The starting design, a 70-residue minibinder, lay with its first helix and first strand against an anti-sigma factor antagonist from Bacteroidota. All structures and binding effects described here were computed, not measured.

Target (possibly one domain of the protein): MVLSFEGSLDTGTASFAEAEINKHINAHSKVIFNLDQTKFVSSAGLRVFLATAKKMLGLGGSLKICNANEVVTEILDMSGFSSIMDVQPDLDAAMAAFA

Starting design: SPRVREPPPVLGWGAGRRLLRAIARALEEIPADAFPYDIRFSRDPNGLLVVAVRDLRTGEIVIYRFRRDQ

The binder's helix covered a hydrophobic patch formed by target Leu46, Leu50, Met78 and Phe81. Its strand made backbone hydrogen bonds with target Ser43 and ran past target Ile75 to the acidic pair Glu70 and Glu74.

Trial 1, Arg17Asp/Arg21Pro, replaced helix arginines that rested on target Met78 and Ser79, respectively. Predicted binding was far weaker than for the starting design, and no reliable pose emerged. Proline probably disrupted the helix, and aspartate lacks arginine's long aliphatic stem, but their effects were not separated.

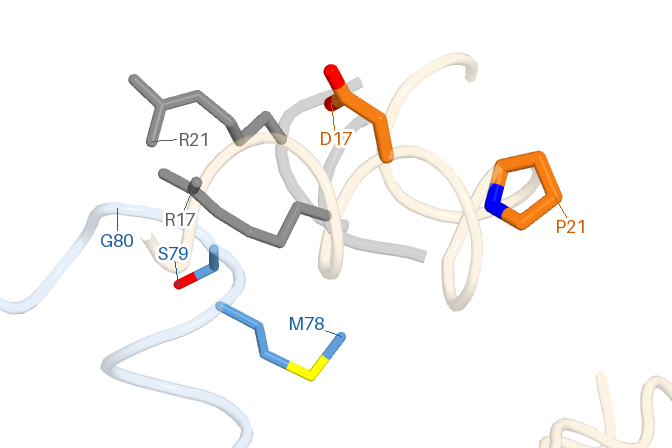
Arg17Asp/Arg21Pro laid onto the earlier pose, with old side chains gray, new ones orange, and target Met78, Ser79 and Gly80 blue. Only one of the repeated predictions is pictured each time, with dashes for its possible hydrogen bonds; some don't hold up in repeat predictions, and the text doesn't count them.

In trial 2, Leu27Tyr/Arg43Tyr changed a helix leucine nestled against target Ser43, Leu46 and Arg47, and a strand arginine salt-bridged to target Glu70 and Glu74. The variant was a much poorer predicted binder and could not be placed with confidence. Tyrosine may have been too bulky for the leucine's site, and the lost charge may have added to the cost.

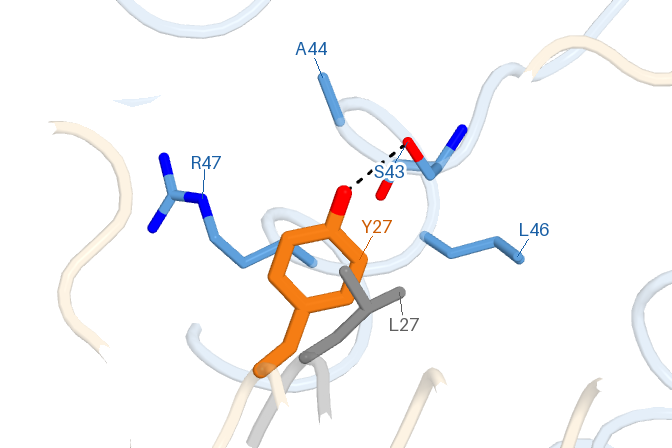
Leu27Tyr beside target Ser43, Ala44, Leu46 and Arg47.

Trial 3 made Leu20Gln/Phe41Leu. Binder Leu20 had touched target Met78 and Ser79 from the helix, while binder Phe41 met target Ser42, Leu46 and Ile75 from the strand. Predicted affinity fell sharply, leaving the pose uncertain. A polar amide and a smaller hydrophobe plausibly covered the nonpolar patch less well.

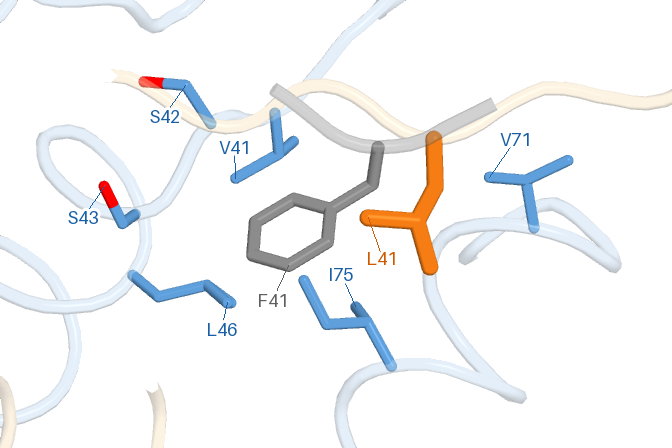
Phe41Leu among target Ser42, Leu46, Val71 and Ile75.

Phe41Val/Arg43Tyr, in trial 4, altered the same phenylalanine and the arginine facing the target's acidic pair. The predicted effect was negative. Binder Val41 made a backbone hydrogen bond with target Val41 but packed only against target Ile75, and binder Tyr43 lay on target Glu70 and Val71. These contacts apparently did not repay the loss of the phenyl ring and salt bridges.

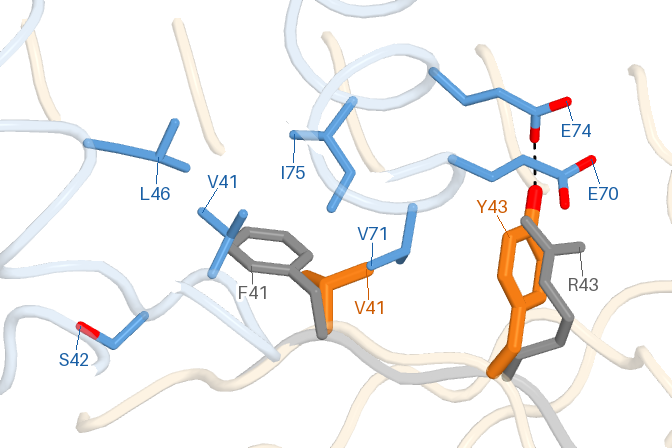
Phe41Val/Arg43Tyr with target Val41, Glu70, Val71, Glu74 and Ile75.

Trial 5, Ile39Lys/Phe41Trp, changed that phenylalanine along with the strand isoleucine that touched target Ser43 and bonded to it through the backbone. The pair was computed to be highly unfavorable, with no dependable pose. A charge at the backbone pairing, a larger ring, or both could have unsettled the strand.

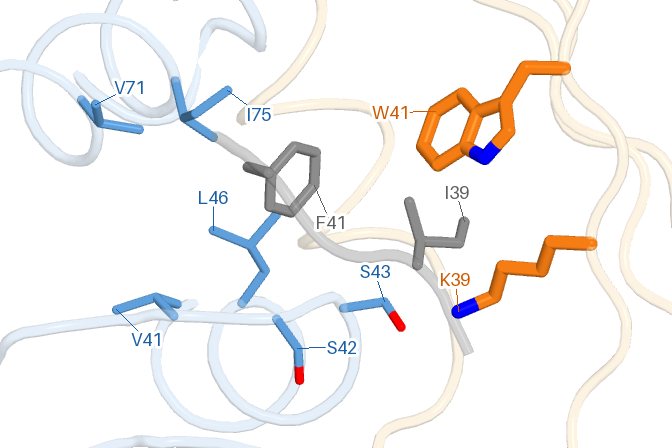
Ile39Lys/Phe41Trp laid onto the earlier pose, near target Val41, Ser43, Leu46 and Ile75.

Trial 6 introduced Phe35Glu/Phe41Val. Binder Phe35, in a loop, had only grazed target Ser43 and Arg47, whereas Phe41 sat within the interface. Predicted binding was far weaker, and the complex was poorly defined. Valine had allowed a pose in trial 4, so the glutamate may have done additional harm, perhaps by removing a ring that supported the loop.

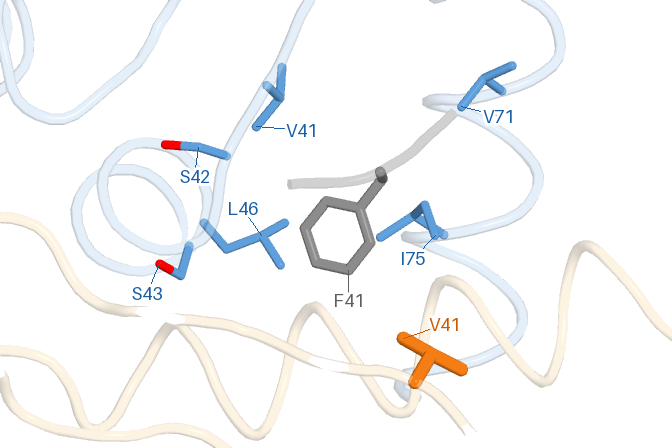
Phe41Val laid onto the earlier pose, near target Ser42, Leu46 and Ile75.

In trial 7, Ala24Phe/Arg43Gln replaced a helix alanine touching target Phe81 and the salt-bridging strand arginine. Predicted affinity was essentially unchanged. Binder Phe24 reached target Leu46, Ile75, Met78 and Ser79, and binder Gln43 touched target Val71. The added packing may have offset the lost salt bridges. The starting design remained the incumbent.

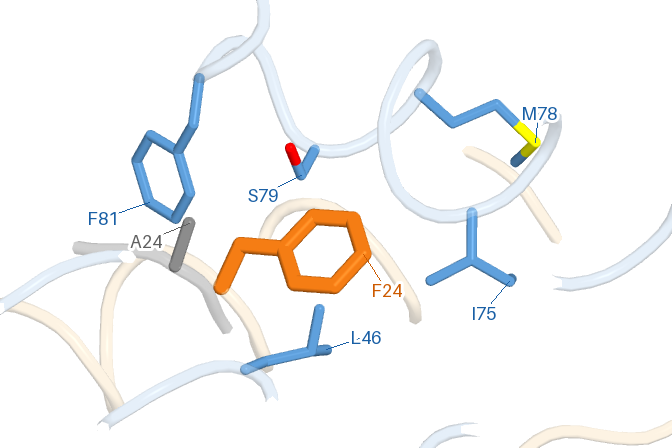
Ala24Phe with target Leu46, Ile75, Met78, Ser79 and Phe81.

Trial 8, Trp13Tyr/Ala32Pro, changed a helix tryptophan lying on target Met78 and a loop alanine against target Arg47. This was a better predicted binder and became the incumbent. Both new residues kept the old partners, so the contacts did not explain the gain, although proline may have stiffened the loop in a useful shape.

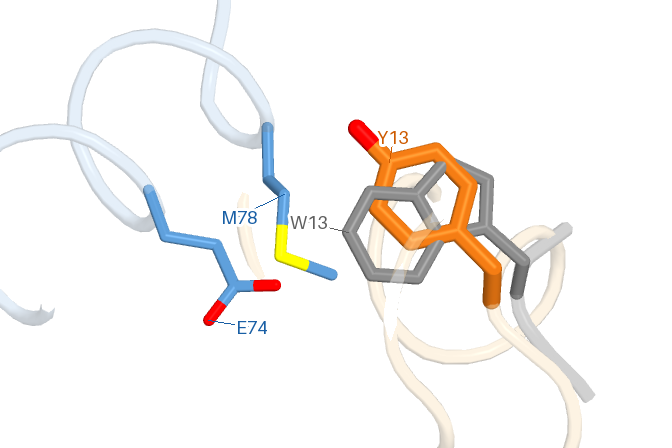
Trp13Tyr beside target Glu74 and Met78.

Gly16Trp/Arg43Val followed in trial 9. The helix glycine had barely reached target Met78, and in this incumbent the arginine paired with target Glu74. Predicted affinity fell. Binder Trp16 touched target Val71 and hydrogen-bonded to Glu74, but the valine made little contact and binder Tyr13 left target Met78. The lost salt bridge or crowding by the indole could have been responsible.

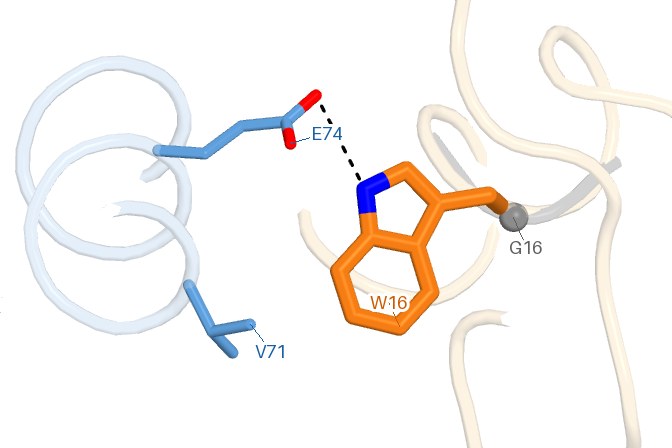
Gly16Trp near target Val71 and Glu74, with the old binder laid onto the new pose.

Trial 10 made Arg17Lys/Asp69His, at a helix arginine resting on target Met78 and a loop aspartate with no steady partner. The predicted effect was neutral, and the incumbent stayed. Lysine kept the methionine contact, suggesting that its aliphatic stem could serve similarly, while histidine only brushed target Glu74. Binder Glu28 lost its salt bridge to target Lys54.

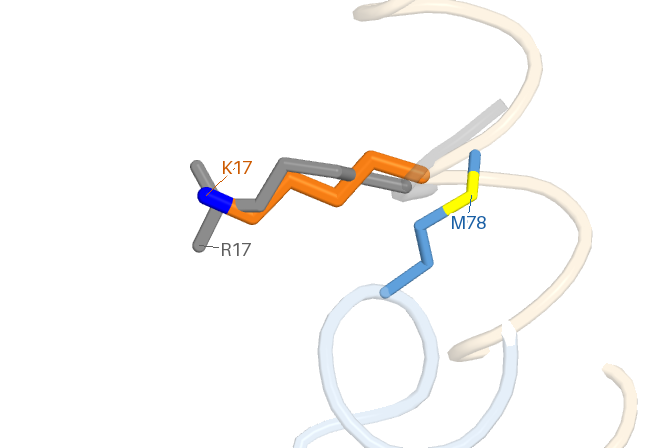
Arg17Lys beside target Met78.

In trial 11, Gly16Leu/Leu49Phe changed the glycine at the edge of target Met78 and a second-strand leucine packed against that methionine. Predicted binding was stronger, and both substitutions were carried forward. Binder Leu16 now lay on target Met78, binder Phe49 spread across target Val71, Glu74 and Ile75, and binder Tyr13 gained a hydrogen bond to that glutamate. Together they probably covered this target helix more fully.

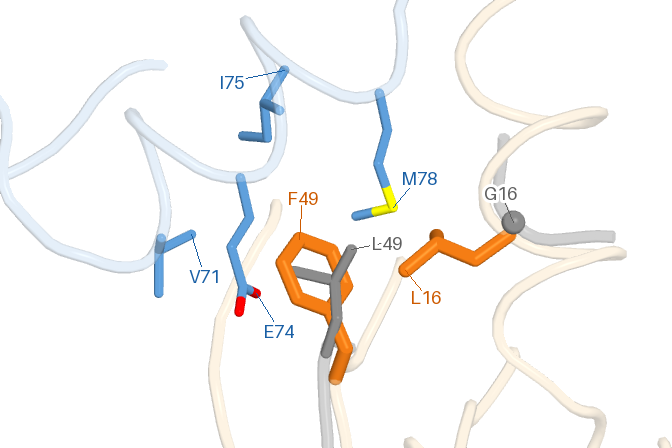
Gly16Leu/Leu49Phe with target Val71, Glu74, Ile75 and Met78.

Trial 12, Pro32Gln/Phe41Trp, replaced the proline on target Arg47 and the phenylalanine on target Ser42 and Ile75. The change was computed to be unfavorable. Glutamine kept the arginine contact, and tryptophan added target Ser43, Leu46 and Val71, plus a hydrogen bond to the target's Val41 backbone. However, binder Leu20 lost target Ile75 and binder Leu27 lost target Ser43. The larger ring may have displaced the helix, or the loop may have loosened without proline.

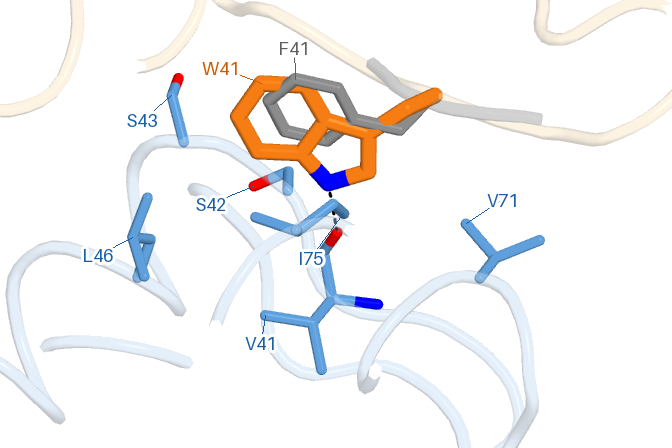
Phe41Trp among target Val41, Ser42, Ser43, Leu46, Val71 and Ile75.

Trial 13 tested Ile30Trp/Arg40Gln. The loop isoleucine's backbone had hydrogen-bonded to target Arg47, and the strand arginine had leaned on target Phe40. Predicted binding stayed about level, and neither substitution was kept. Tryptophan preserved the backbone bond, while glutamine merely skimmed target Ser42, suggesting that neither original side chain was essential.

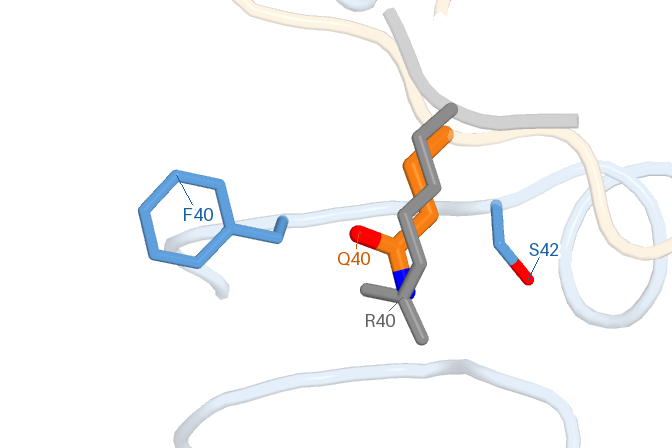
Arg40Gln near target Phe40 and Ser42.

Glu28Met/Ile30Asn, in trial 14, changed the helix glutamate salt-bridged to target Lys54 and the same loop isoleucine. Predicted affinity rose, making this the incumbent. Binder Met28 packed against target Leu50, Lys54 and Phe81, and asparagine retained the backbone bond. Nonpolar packing was plausibly worth more here than the ion pair, though neither substitution was tested alone.

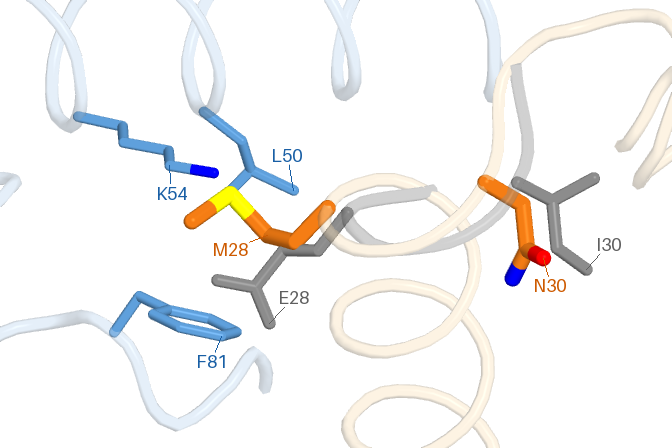
Glu28Met/Ile30Asn with target Leu50, Lys54 and Phe81.

Trial 15 made Tyr13Arg/Ala24Phe. The tyrosine had hydrogen-bonded to target Glu74 and touched Met78, while the alanine sat against target Ser79 and Phe81. The result was a poorer predicted binder. Arginine formed a salt bridge with target Glu74, and phenylalanine added target Gly80 and Ile84, but binder Met28 lost target Lys54. The ring sat differently than in trial 7, and the contacts gave no clear reason for the decline.

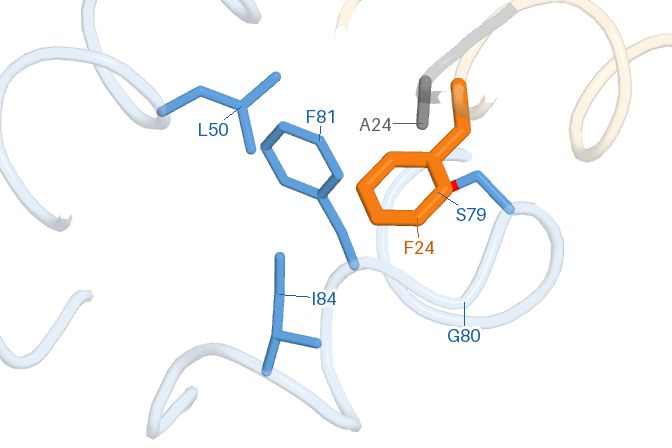
Ala24Phe with target Leu50, Ser79, Gly80, Phe81 and Ile84.

In trial 16, Ser42Glu/Phe49Ile replaced a binder strand serine that scarcely met target Val71 and the ring covering target Val71, Glu74 and Ile75. The predicted effect was strongly negative. Glutamate lay against target Phe40, but isoleucine hardly reached the ring's former partners. Lost aromatic packing was a likely cause, possibly compounded by an added acid near an acidic surface.

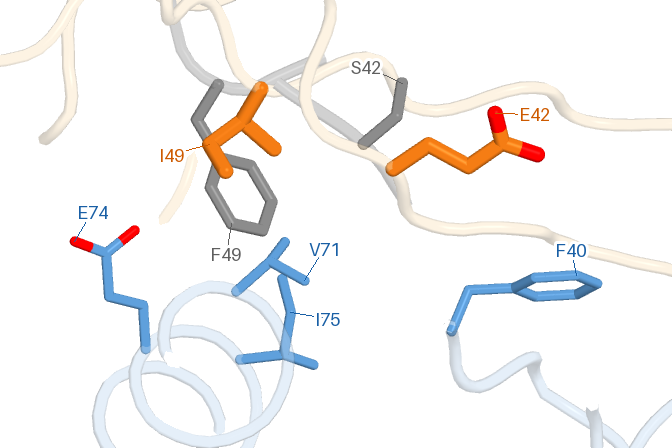
Ser42Glu/Phe49Ile with target Phe40, Val71, Glu74 and Ile75.

Trial 17, Tyr13Lys/Leu20Met, changed the tyrosine on target Glu74 and Met78 and the leucine on target Ile75 and Met78. Predicted affinity fell steeply. Methionine kept the leucine's partners, but lysine found no lasting contact, and binder Ala24 and Met28 both left target Phe81. Losing the ring or reshaping position 20 may have shifted the whole helix.

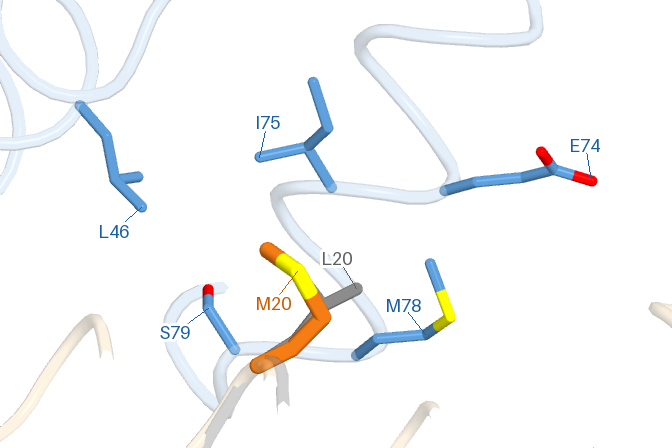
Leu20Met among target Leu46, Glu74, Ile75, Met78 and Ser79.

The best design overall came from trial 14. It carried Trp13Tyr/Gly16Leu/Glu28Met/Ile30Asn/Ala32Pro/Leu49Phe and was a far better predicted binder than the start, with a confidently modelled interface.

Final design: SPRVREPPPVLGYGALRRLLRAIARALMENPPDAFPYDIRFSRDPNGLFVVAVRDLRTGEIVIYRFRRDQ

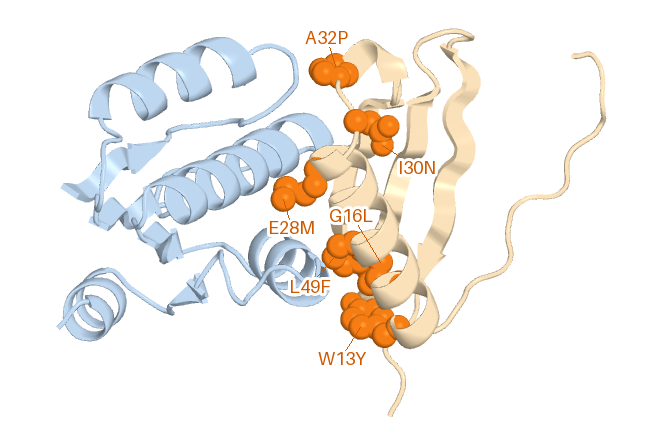
The final complex, with the target pale blue, the binder pale orange, and side chains that differ from the start as orange spheres.

Against this target, the predictions favored well-fitted nonpolar coverage from target Val71, Ile75 and Met78 across to Leu46, Leu50 and Phe81. On the binder's helix, that meant tyrosine at 13, which also hydrogen-bonded to target Glu74, leucines at 16, 20 and 27, a long stem at 17, and methionine at 28. Alanine sufficed at 24. On the strands, the preferred design had phenylalanines at 41 and 49, Ile39 pairing its backbone with target Ser43, and Arg43 facing target Glu70 and Glu74. Beside target Arg47, proline suited binder position 32, while position 30 bonded through its backbone and accepted varied side chains.

Because substitutions came in pairs, the cautions for individual positions are inferences. The predictions disfavored proline within the binder's helix, polar residues at 20 or 39, an acid at 35, a basic residue in place of the ring at 13, and smaller side chains at 41 or 49. Variants with tryptophan at 16 or 41, or tyrosine at 27, were also poorer predicted binders, so fit appeared to matter more than bulk.